# Substitutions in a nanobody against a CHAP domain protein

The target is a CHAP domain-containing protein from Denitrobaculum tricleocarpae, possibly just one domain of it. Its site is a patch of strands, loops and helix that mixes small hydrophobic side chains with polar and charged ones.

Target sequence: MKPAIHTGKRSLQCVPYAREVSSIGIRGDAWTWWRSAKGRYARGHTPEVGAVLVLSKTKRLRYGHLAVVAEVLNDREVLVHQANWLNRGRIHRYTPVVDVSPNNDWSSVRVWYTPGQKYGKRAYKVSGFIYPDTLEAKR

Starting nanobody (VHH, 115 residues): EVQLVESGGGLVQTGDSLRLSCAASGSTFSSHYPAWFRQAPGKQRELVARVLGNNFKDYADFAKVRFTISRDTAKQTVYLQMSSLRPEDTAVYYCAVYRRRRFYWGQGTQVTVSS

The two are predicted to dock like this:
């Protein structure tokens, strides 16, 4: 699957798009999803297809960010579906995200910059992954 | 464990339609991510279509126009409707479910499209 930015009929923020793709029924700013999932959805630090990757709030990422894992390529790389990654609500399908944490714990990632066909230089702090099926995700 | 059984394959002519079915038992299709893959002779297995979440459908480029994935949750069944079939669609078609970083696979059903 190749990364693609959809120039199209609609513009979405990352939260409504993540909710649509994952069907996880959390509301509020992206960074708040991590704590809001507690007790409602399983959470973890390992990517799975369909899980919501939560990027933490920082000064550079004021509201955090959400992306839905579309494919796990290897221990350090996934493809995600997301909206509004640095581009005014456009949809990004199959965007590579690489774990750059020293211990491979998915605590810090870089995100593919599709126009430049390379990973962006900036690392982003990760809260973790929210799994859509609470009983199945426990395992 | 999820058990998956495909059916509906066969020999058809170019231009025909065919519907594949995949019945699940054990844990269920509420295990999230039903998918269809195919493998032609000498080629790698490739994604055809899948469902993420409840209703988000994700298609390979070759399938976007001609194929439709759907599911019937009450029957624990997922379908692949294929139309305008071509010889290059000849392959073994596999039902799959992705759950907790693991794929569970059916045995496959052969689809052969003659000229």
């Amino acid at each position: 699957m190749k990364p693609a930015i959809h120039t199209g009929k609609r513009s979405l923020q990352c939260v409504p798009y993540a909710r649509e793709v994952s069907s996880i029924g959390i509301r509020g700013d992206a960074w708040t999803w991590w704590r809001s999932a507690k007790g409602r959805y399983a959470r973890g630090h390992t990517p799975e297809v369909g899980a919501v990757l939560v990027l933490s709030k920082t000064k550079r990422l004021r509201y955090g960010h959400l992306a839905v894992v579309a494919e796990v390529l290897n221990d350090r790389e996934v493809l995600v579906h997301q909206a509004n990654w640095l581009n005014r609500g456009r949809i990004h399908r199959y965007t590579p995200v690489v774990d750059v944490s020293p211990n491979n714990d998915w605590s810090s990632v870089r995100v593919w910059y599709t126009p430049g066909q390379k990973y962006g230089k900036r690392a982003y702090k990760v809260s973790g992954f929210i799994y859509p099926d609470t009983l199945e995700a426990k395992r | 464990e999820v058990q998956l059984v495909e059916s509906g394959g066969g020999l058809v002519q170019t231009g025909d339609s065919l519907r594949l079915s995949c019945a699940a038992s054990g844990s269920t299709f509420s295990s999230h991510y039903p998918a269809w893959f195919r493998q032609a002779p000498g080629k790698q297995r490739e994604l055809v279509a899948r469902v993420l979440g409840n209703n988000f459908k994700d298609y390979a480029d070759f399938a976007k126009v001609r194929f439709t994935i759907s599911r019937d949750t009450a029957k624990q069944t997922v379908y692949l409707q294929m139309s305008s079939l071509r010889p290059e669609d000849t392959a073994v078609y596999y039902c799959a479910v992705y759950r907790r970083r693991r794929f569970y696979w059916g045995q496959g059903t052969q689809v052969t499209v003659s000229s």

Numbering runs sequentially along each chain, with no antibody scheme. All structures and binding effects here are model predictions, not experimental findings.

At the start, the binder's CDR2 lay against target Val21, Ser23, Ala70, His81, Arg93 and Tyr94, while CDR1 and CDR3 met around target Val49. Each variant was compared with the parent sequence, the best design up to that point. Substituted residues are always the binder's.

## Ser30→Arg + Gly53→Tyr + Tyr98→Phe

The way I see it, this was a predicted loss for binding. No reliable pose emerged. Ser30 in CDR1 had no steady partner, but Tyr53 in CDR2 may have crowded target Val21, Ser22 and Ser23, which glycine only grazed. Phe98 in CDR3 also lacked the hydroxyl that had bonded to target Val49's backbone.

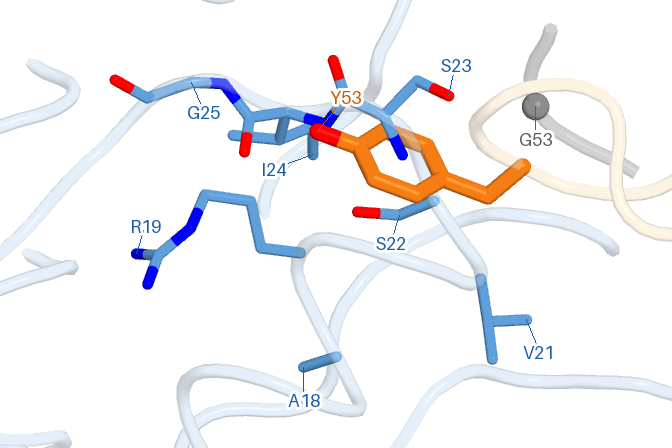
Gly53→Tyr laid onto the parent pose near target Val21, Ser22 and Ser23, with the old side chain gray, the new one orange and target residues blue. Throughout, dashed lines are the polar contacts of just the one model drawn; the discussion ignores those that don't recur across predictions.

## Ser30→Phe + Asp58→Glu

Checked in silico, this pair looked like a downgrade. Asp58 in CDR2 had hydrogen-bonded to target His81 and Tyr94 and formed a salt bridge with Arg93. Glutamate's extra reach may have spoiled that geometry, though the placement was uncertain and Phe30 could share the blame.

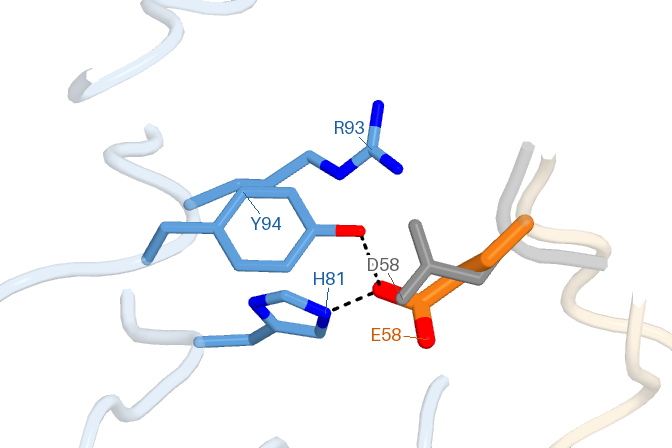
Asp58→Glu beside target His81, Arg93 and Tyr94.

## Asn54→Arg + Tyr98→Arg

This variant showed reduced predicted binding. Asn54 in CDR2 had made a backbone hydrogen bond to target Ser23, and Tyr98 had rested on target Val49. Arginine is plausibly a poorer partner for valine, but the model found no dependable pose to check.

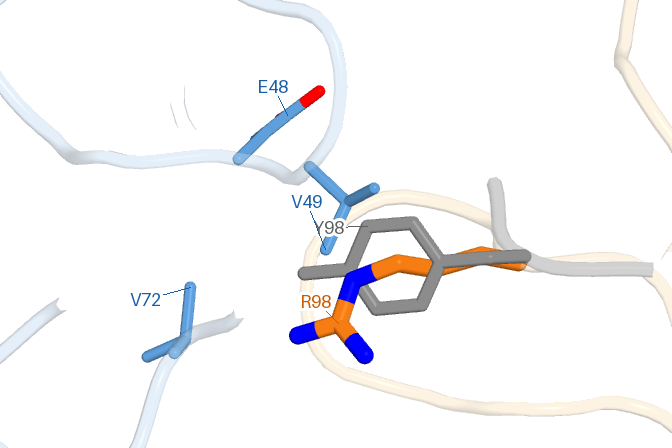
Tyr98→Arg laid onto the parent pose near target Glu48 and Val49.

## Gly53→Pro + Arg101→Tyr

Engagement with the target likely faded here. Proline would restrict the CDR2 backbone, and Tyr101 replaced a CDR3 arginine that had leaned on target Thr46 and Glu48. The docking was too uncertain to say which mattered.

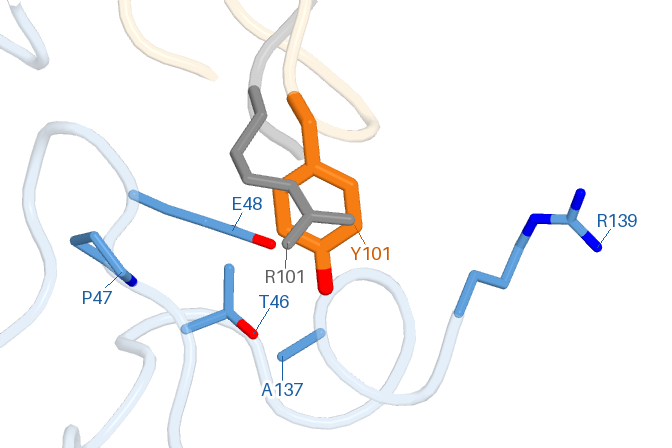
Arg101→Tyr laid onto the parent pose near target Thr46 and Glu48.

## Leu52→Met + Asn54→Lys

The computed binding call was a gain. Leu52 in CDR2 had only brushed target Val21, Val49 and His81, whereas Met52 settled against Val21, perhaps because its unbranched chain reaches further. Lys54 kept the backbone bond to target Ser23. Neither was tested alone, and both were carried forward.

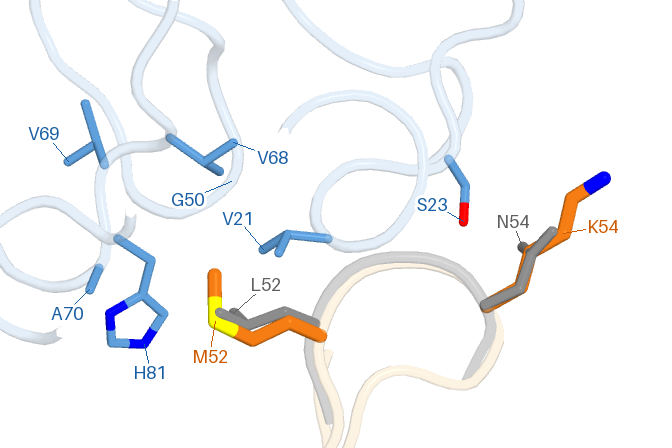
Leu52→Met + Asn54→Lys near target Val21, Ser23 and Gly50.

## Tyr33→Phe + Arg50→Gln + Gly53→Val

These substitutions were expected to lower affinity sharply. Tyr33 in CDR1 had covered target Gly50, and Arg50 in CDR2 had bonded to target Ala70's backbone. Glutamine may have fallen short, and valine added bulk where glycine had skimmed the target. No convincing complex was modelled.

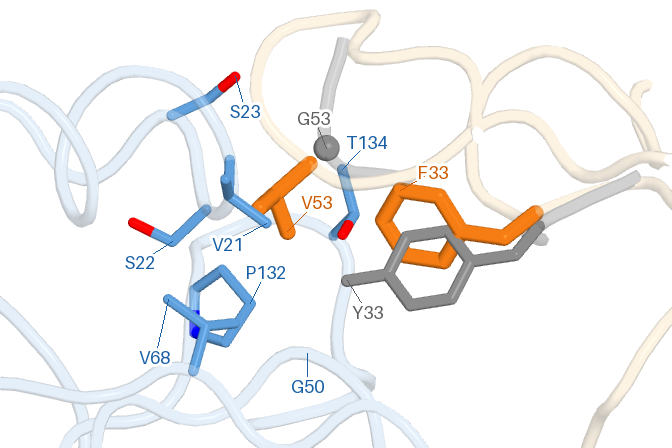
Tyr33→Phe + Gly53→Val laid onto the parent pose near target Val21, Ser23 and Gly50.

## Met52→Leu + Tyr98→Arg

I read this as a large predicted loss. It removed both the methionine touching target Val21 and the ring touching target Val49. Weaker hydrophobic packing is my guess, since the binder had no trustworthy placement.

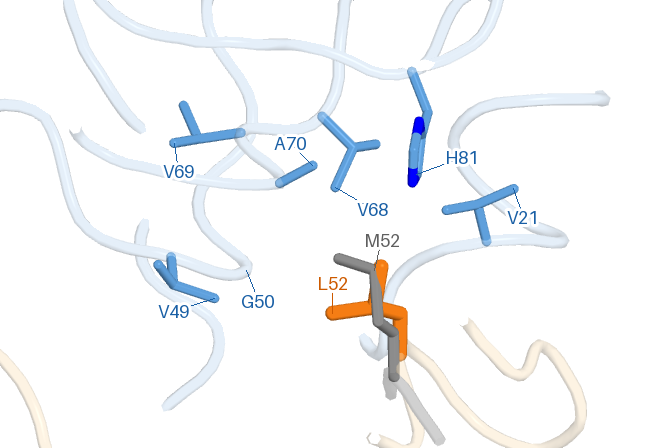
Met52→Leu near target Val21, Val49 and Gly50.

## Ser30→Tyr + Arg50→Tyr + Arg101→Pro

In silico, this looked like an upgrade. Tyr50 traded arginine's bond to target Ala70 for hydrogen bonds to His81 and Tyr94, both natural partners for a hydroxyl. Tyr30 made no steady contact, and Pro101 gave up target Glu48.

The pose shifted too. Binder His32 reached target Pro132, Met52 reached Gly50, and Tyr98 bonded to Glu48. Binder Tyr33 left Gly50, and Asp58 lost its bond to His81. Credit belongs to the set, which became the parent sequence.

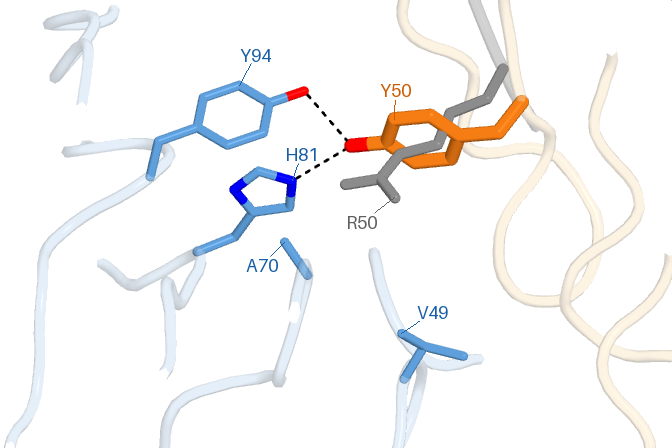
Arg50→Tyr beside target Ala70, His81 and Tyr94.

## Met52→Gln

The variant showed much weaker modelled binding. Methionine had nestled against target Val21 and Gly50. Glutamine turned up in a different pose, hydrogen-bonded to target Thr46, Tyr131 and the His45 backbone. The original nonpolar spot probably suited an amide poorly.

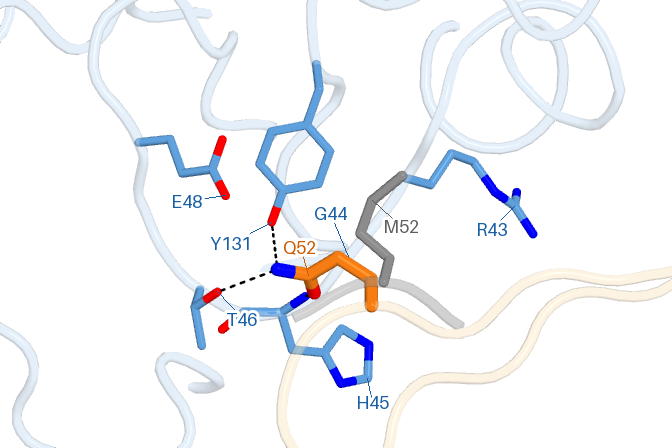
Met52→Gln near target His45, Thr46 and Tyr131, with the old binder laid onto the new pose.

## Pro34→Ala

Predicted engagement intensified greatly. Neither residue at this CDR1 position touched the target steadily, yet binder His32 gained a hydrogen bond to target Asp133's backbone, while Met52 lost Val21. I infer an indirect effect: removing proline frees the backbone and restores its NH, which may have let CDR1 settle. Ala34 joined the parent sequence.

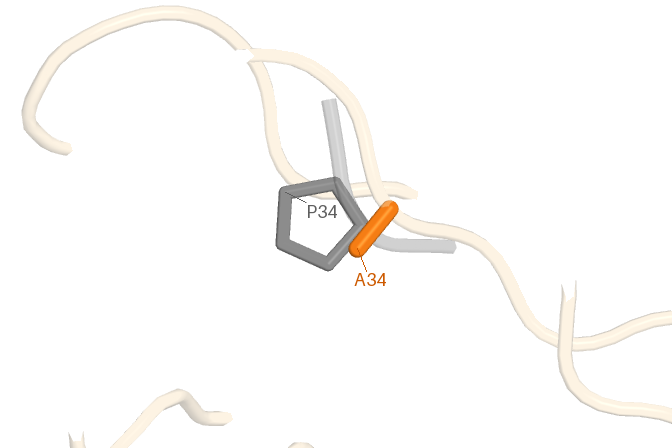
Pro34→Ala, with no target residue close enough to draw.

## His32→Pro + Asp58→Phe

The prediction here was a large loss. His32 had lain along target Pro132, Asp133 and Thr134, but proline kept only Pro132 and lost the backbone bond. Phe58 touched target Tyr94 without aspartate's hydrogen bond, and binder Tyr98 slipped off Val49. Either polar loss could have mattered.

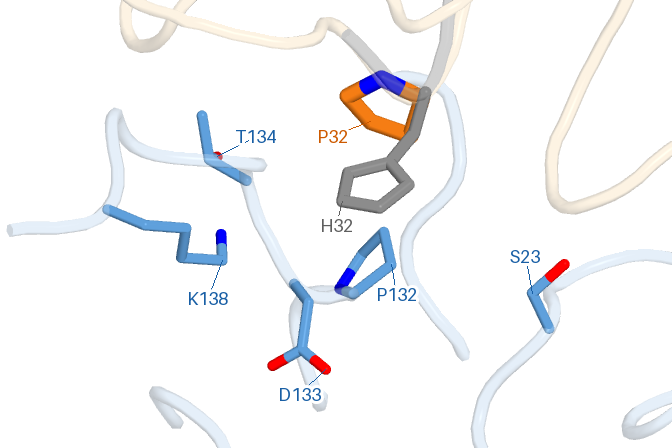
His32→Pro beside target Pro132, Asp133 and Thr134.

## Tyr50→Trp + Lys54→Leu + Arg100→Phe

This trio was expected to cut affinity heavily. Tryptophan lacked the hydroxyl serving target His81 and Tyr94, and Phe100 in CDR3 could not replace arginine's salt bridge to target Glu48. Lys54 had only skimmed target Ser23. The pose was unresolved, so these remain suspects.

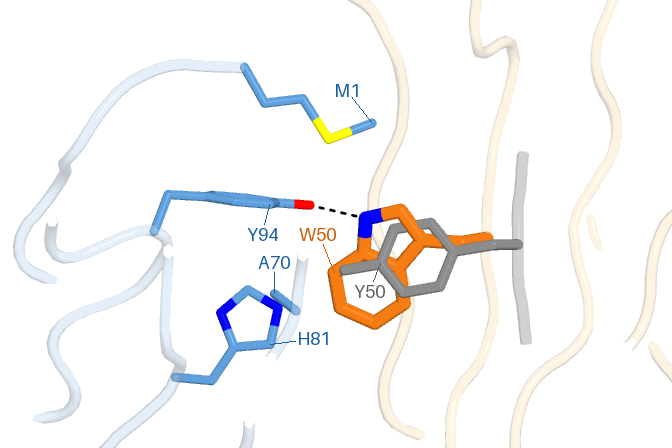
Tyr50→Trp near target His81 and Tyr94.

## Tyr30→Arg + Met52→Leu + Tyr98→Arg

To my eye, this was a major predicted loss. Arg30 lost tyrosine's contact with target Thr134, and Leu52 sat loosely where methionine had pressed against target Gly50 and Val68. Arg98 formed a salt bridge with target Glu48 but left Val49. The pose shifted and binder His32 lost its Asp133 bond, so the new charge pair apparently could not compensate.

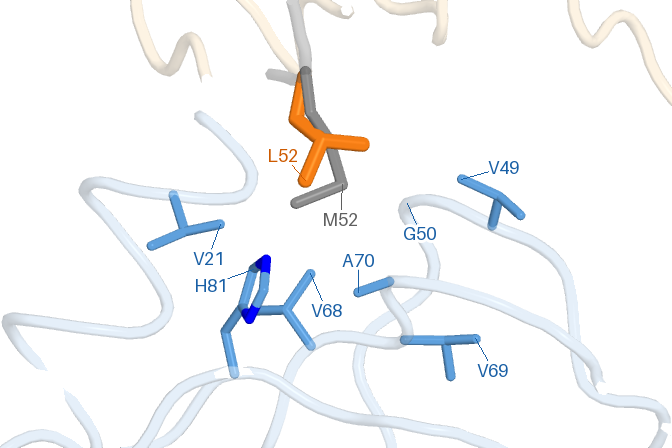
Met52→Leu near target Val49, Gly50 and Val68.

## Tyr30→Leu + Tyr50→His + Phe103→Trp

The computed result looked like a steep downgrade. Leu30 lost target Thr134. The shorter His50 bonded to target His81 but no longer to Tyr94, while Trp103 in CDR3 kept phenylalanine's contact with target Val49.

Binder Met52 moved from target Gly50 toward Val21 and His81, Phe56 swapped Arg93 for Tyr17, and His32 lost its Asp133 bond. The lost hydrogen bonds may have outweighed the new packing.

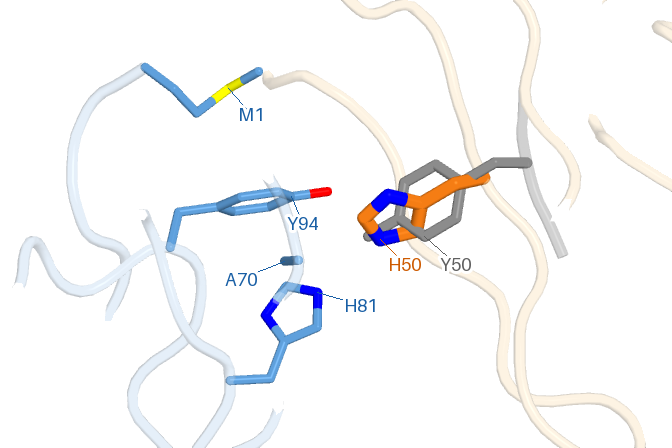
Tyr50→His beside target Ala70, His81 and Tyr94.

## Phe56→Leu + Asp58→Lys

This variant showed greatly reduced binding in the model. Phe56 in CDR2 had spanned target Val21, His81 and Arg93, and leucine no longer reached Val21. Lys58 touched target Met1 and Tyr94 without a hydrogen bond, and put positive charge near Arg93, probably unhelpfully. Binder His32 switched its bond from Asp133 to Val49, Arg100 picked up Asp133, and Met52 left Gly50.

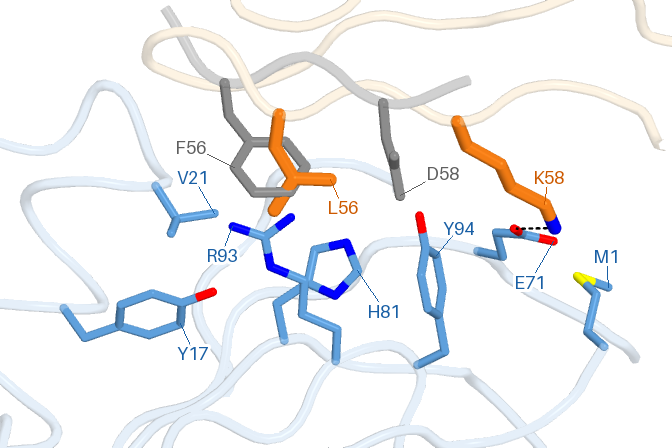
Phe56→Leu + Asp58→Lys near target Val21, His81, Arg93 and Tyr94.

## Met52→Val + Lys54→Asn + Tyr59→Ile

Engagement likely fell a long way. Lys54 and Tyr59 in CDR2 had been marginal contacts, at target Ser23 and Met1 respectively. That makes the short Val52 my main suspect, since methionine had reached target Gly50 and Val68, but no credible pose was available to confirm it.

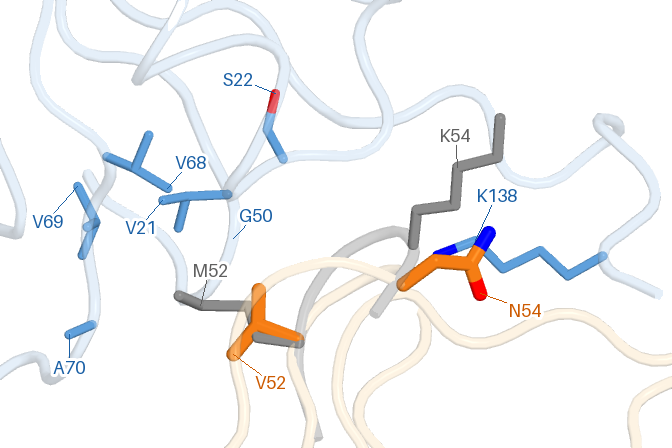
Met52→Val + Lys54→Asn laid onto the parent pose near target Val21, Gly50 and Val68.

## Asp58→Leu

The modelled call was a large loss. Leucine touched target Arg93 and Tyr94 but could not keep the Tyr94 hydrogen bond. The pose shifted: binder Tyr50 lost its packing against Tyr94, Met52 left Gly50, and His32 bonded to Val49 instead of Asp133. With only one substitution involved, this suggests Asp58 helped hold the wider interface in register.

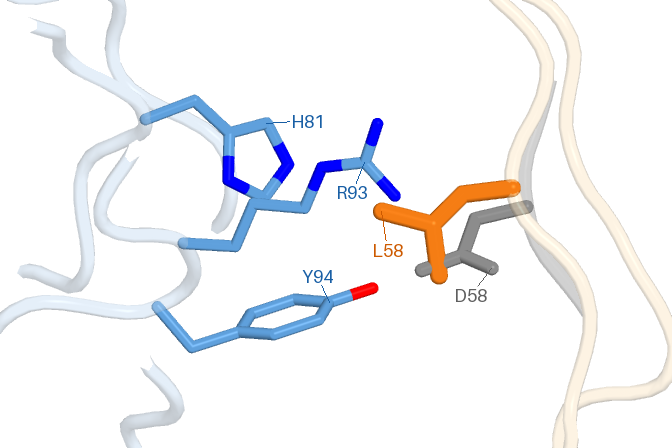
Asp58→Leu beside target His81, Arg93 and Tyr94.

## The overall best design

The Pro34→Ala variant ranked best, with a confidently modelled interface and far better predicted binding than the start. It carried Ser30→Tyr + Pro34→Ala + Arg50→Tyr + Leu52→Met + Asn54→Lys + Arg101→Pro.

Final sequence: EVQLVESGGGLVQTGDSLRLSCAASGSTFYSHYAAWFRQAPGKQRELVAYVMGKNFKDYADFAKVRFTISRDTAKQTVYLQMSSLRPEDTAVYYCAVYRRPRFYWGQGTQVTVSS

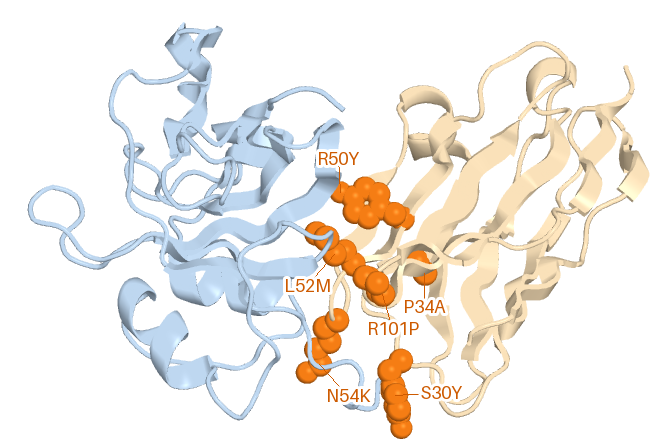
The final complex, target pale blue and binder pale orange, with side chains that differ from the start as orange spheres.

## What this target wants

In CDR2, the predictions favored Tyr50 and the short, acidic Asp58 for hydrogen bonding at target His81 and Tyr94. They also favored a flexible, nonpolar Met52 against target Gly50 and Val68, and an aromatic Phe56 across Val21, His81 and Arg93.

In CDR1, they favored Tyr30 and His32 along target Pro132 to Thr134, with alanine rather than proline at 34. Binder Tyr33, Tyr98 and Phe103 surrounded target Val49, while Tyr98 and Arg100 gave target Glu48 polar partners.

The clearest things to avoid, each predicted to cost binding on its own, were glutamine at 52, leucine at 58 and proline at 34. Variants that replaced Gly53 or Tyr98 also consistently fared worse, though always alongside other substitutions.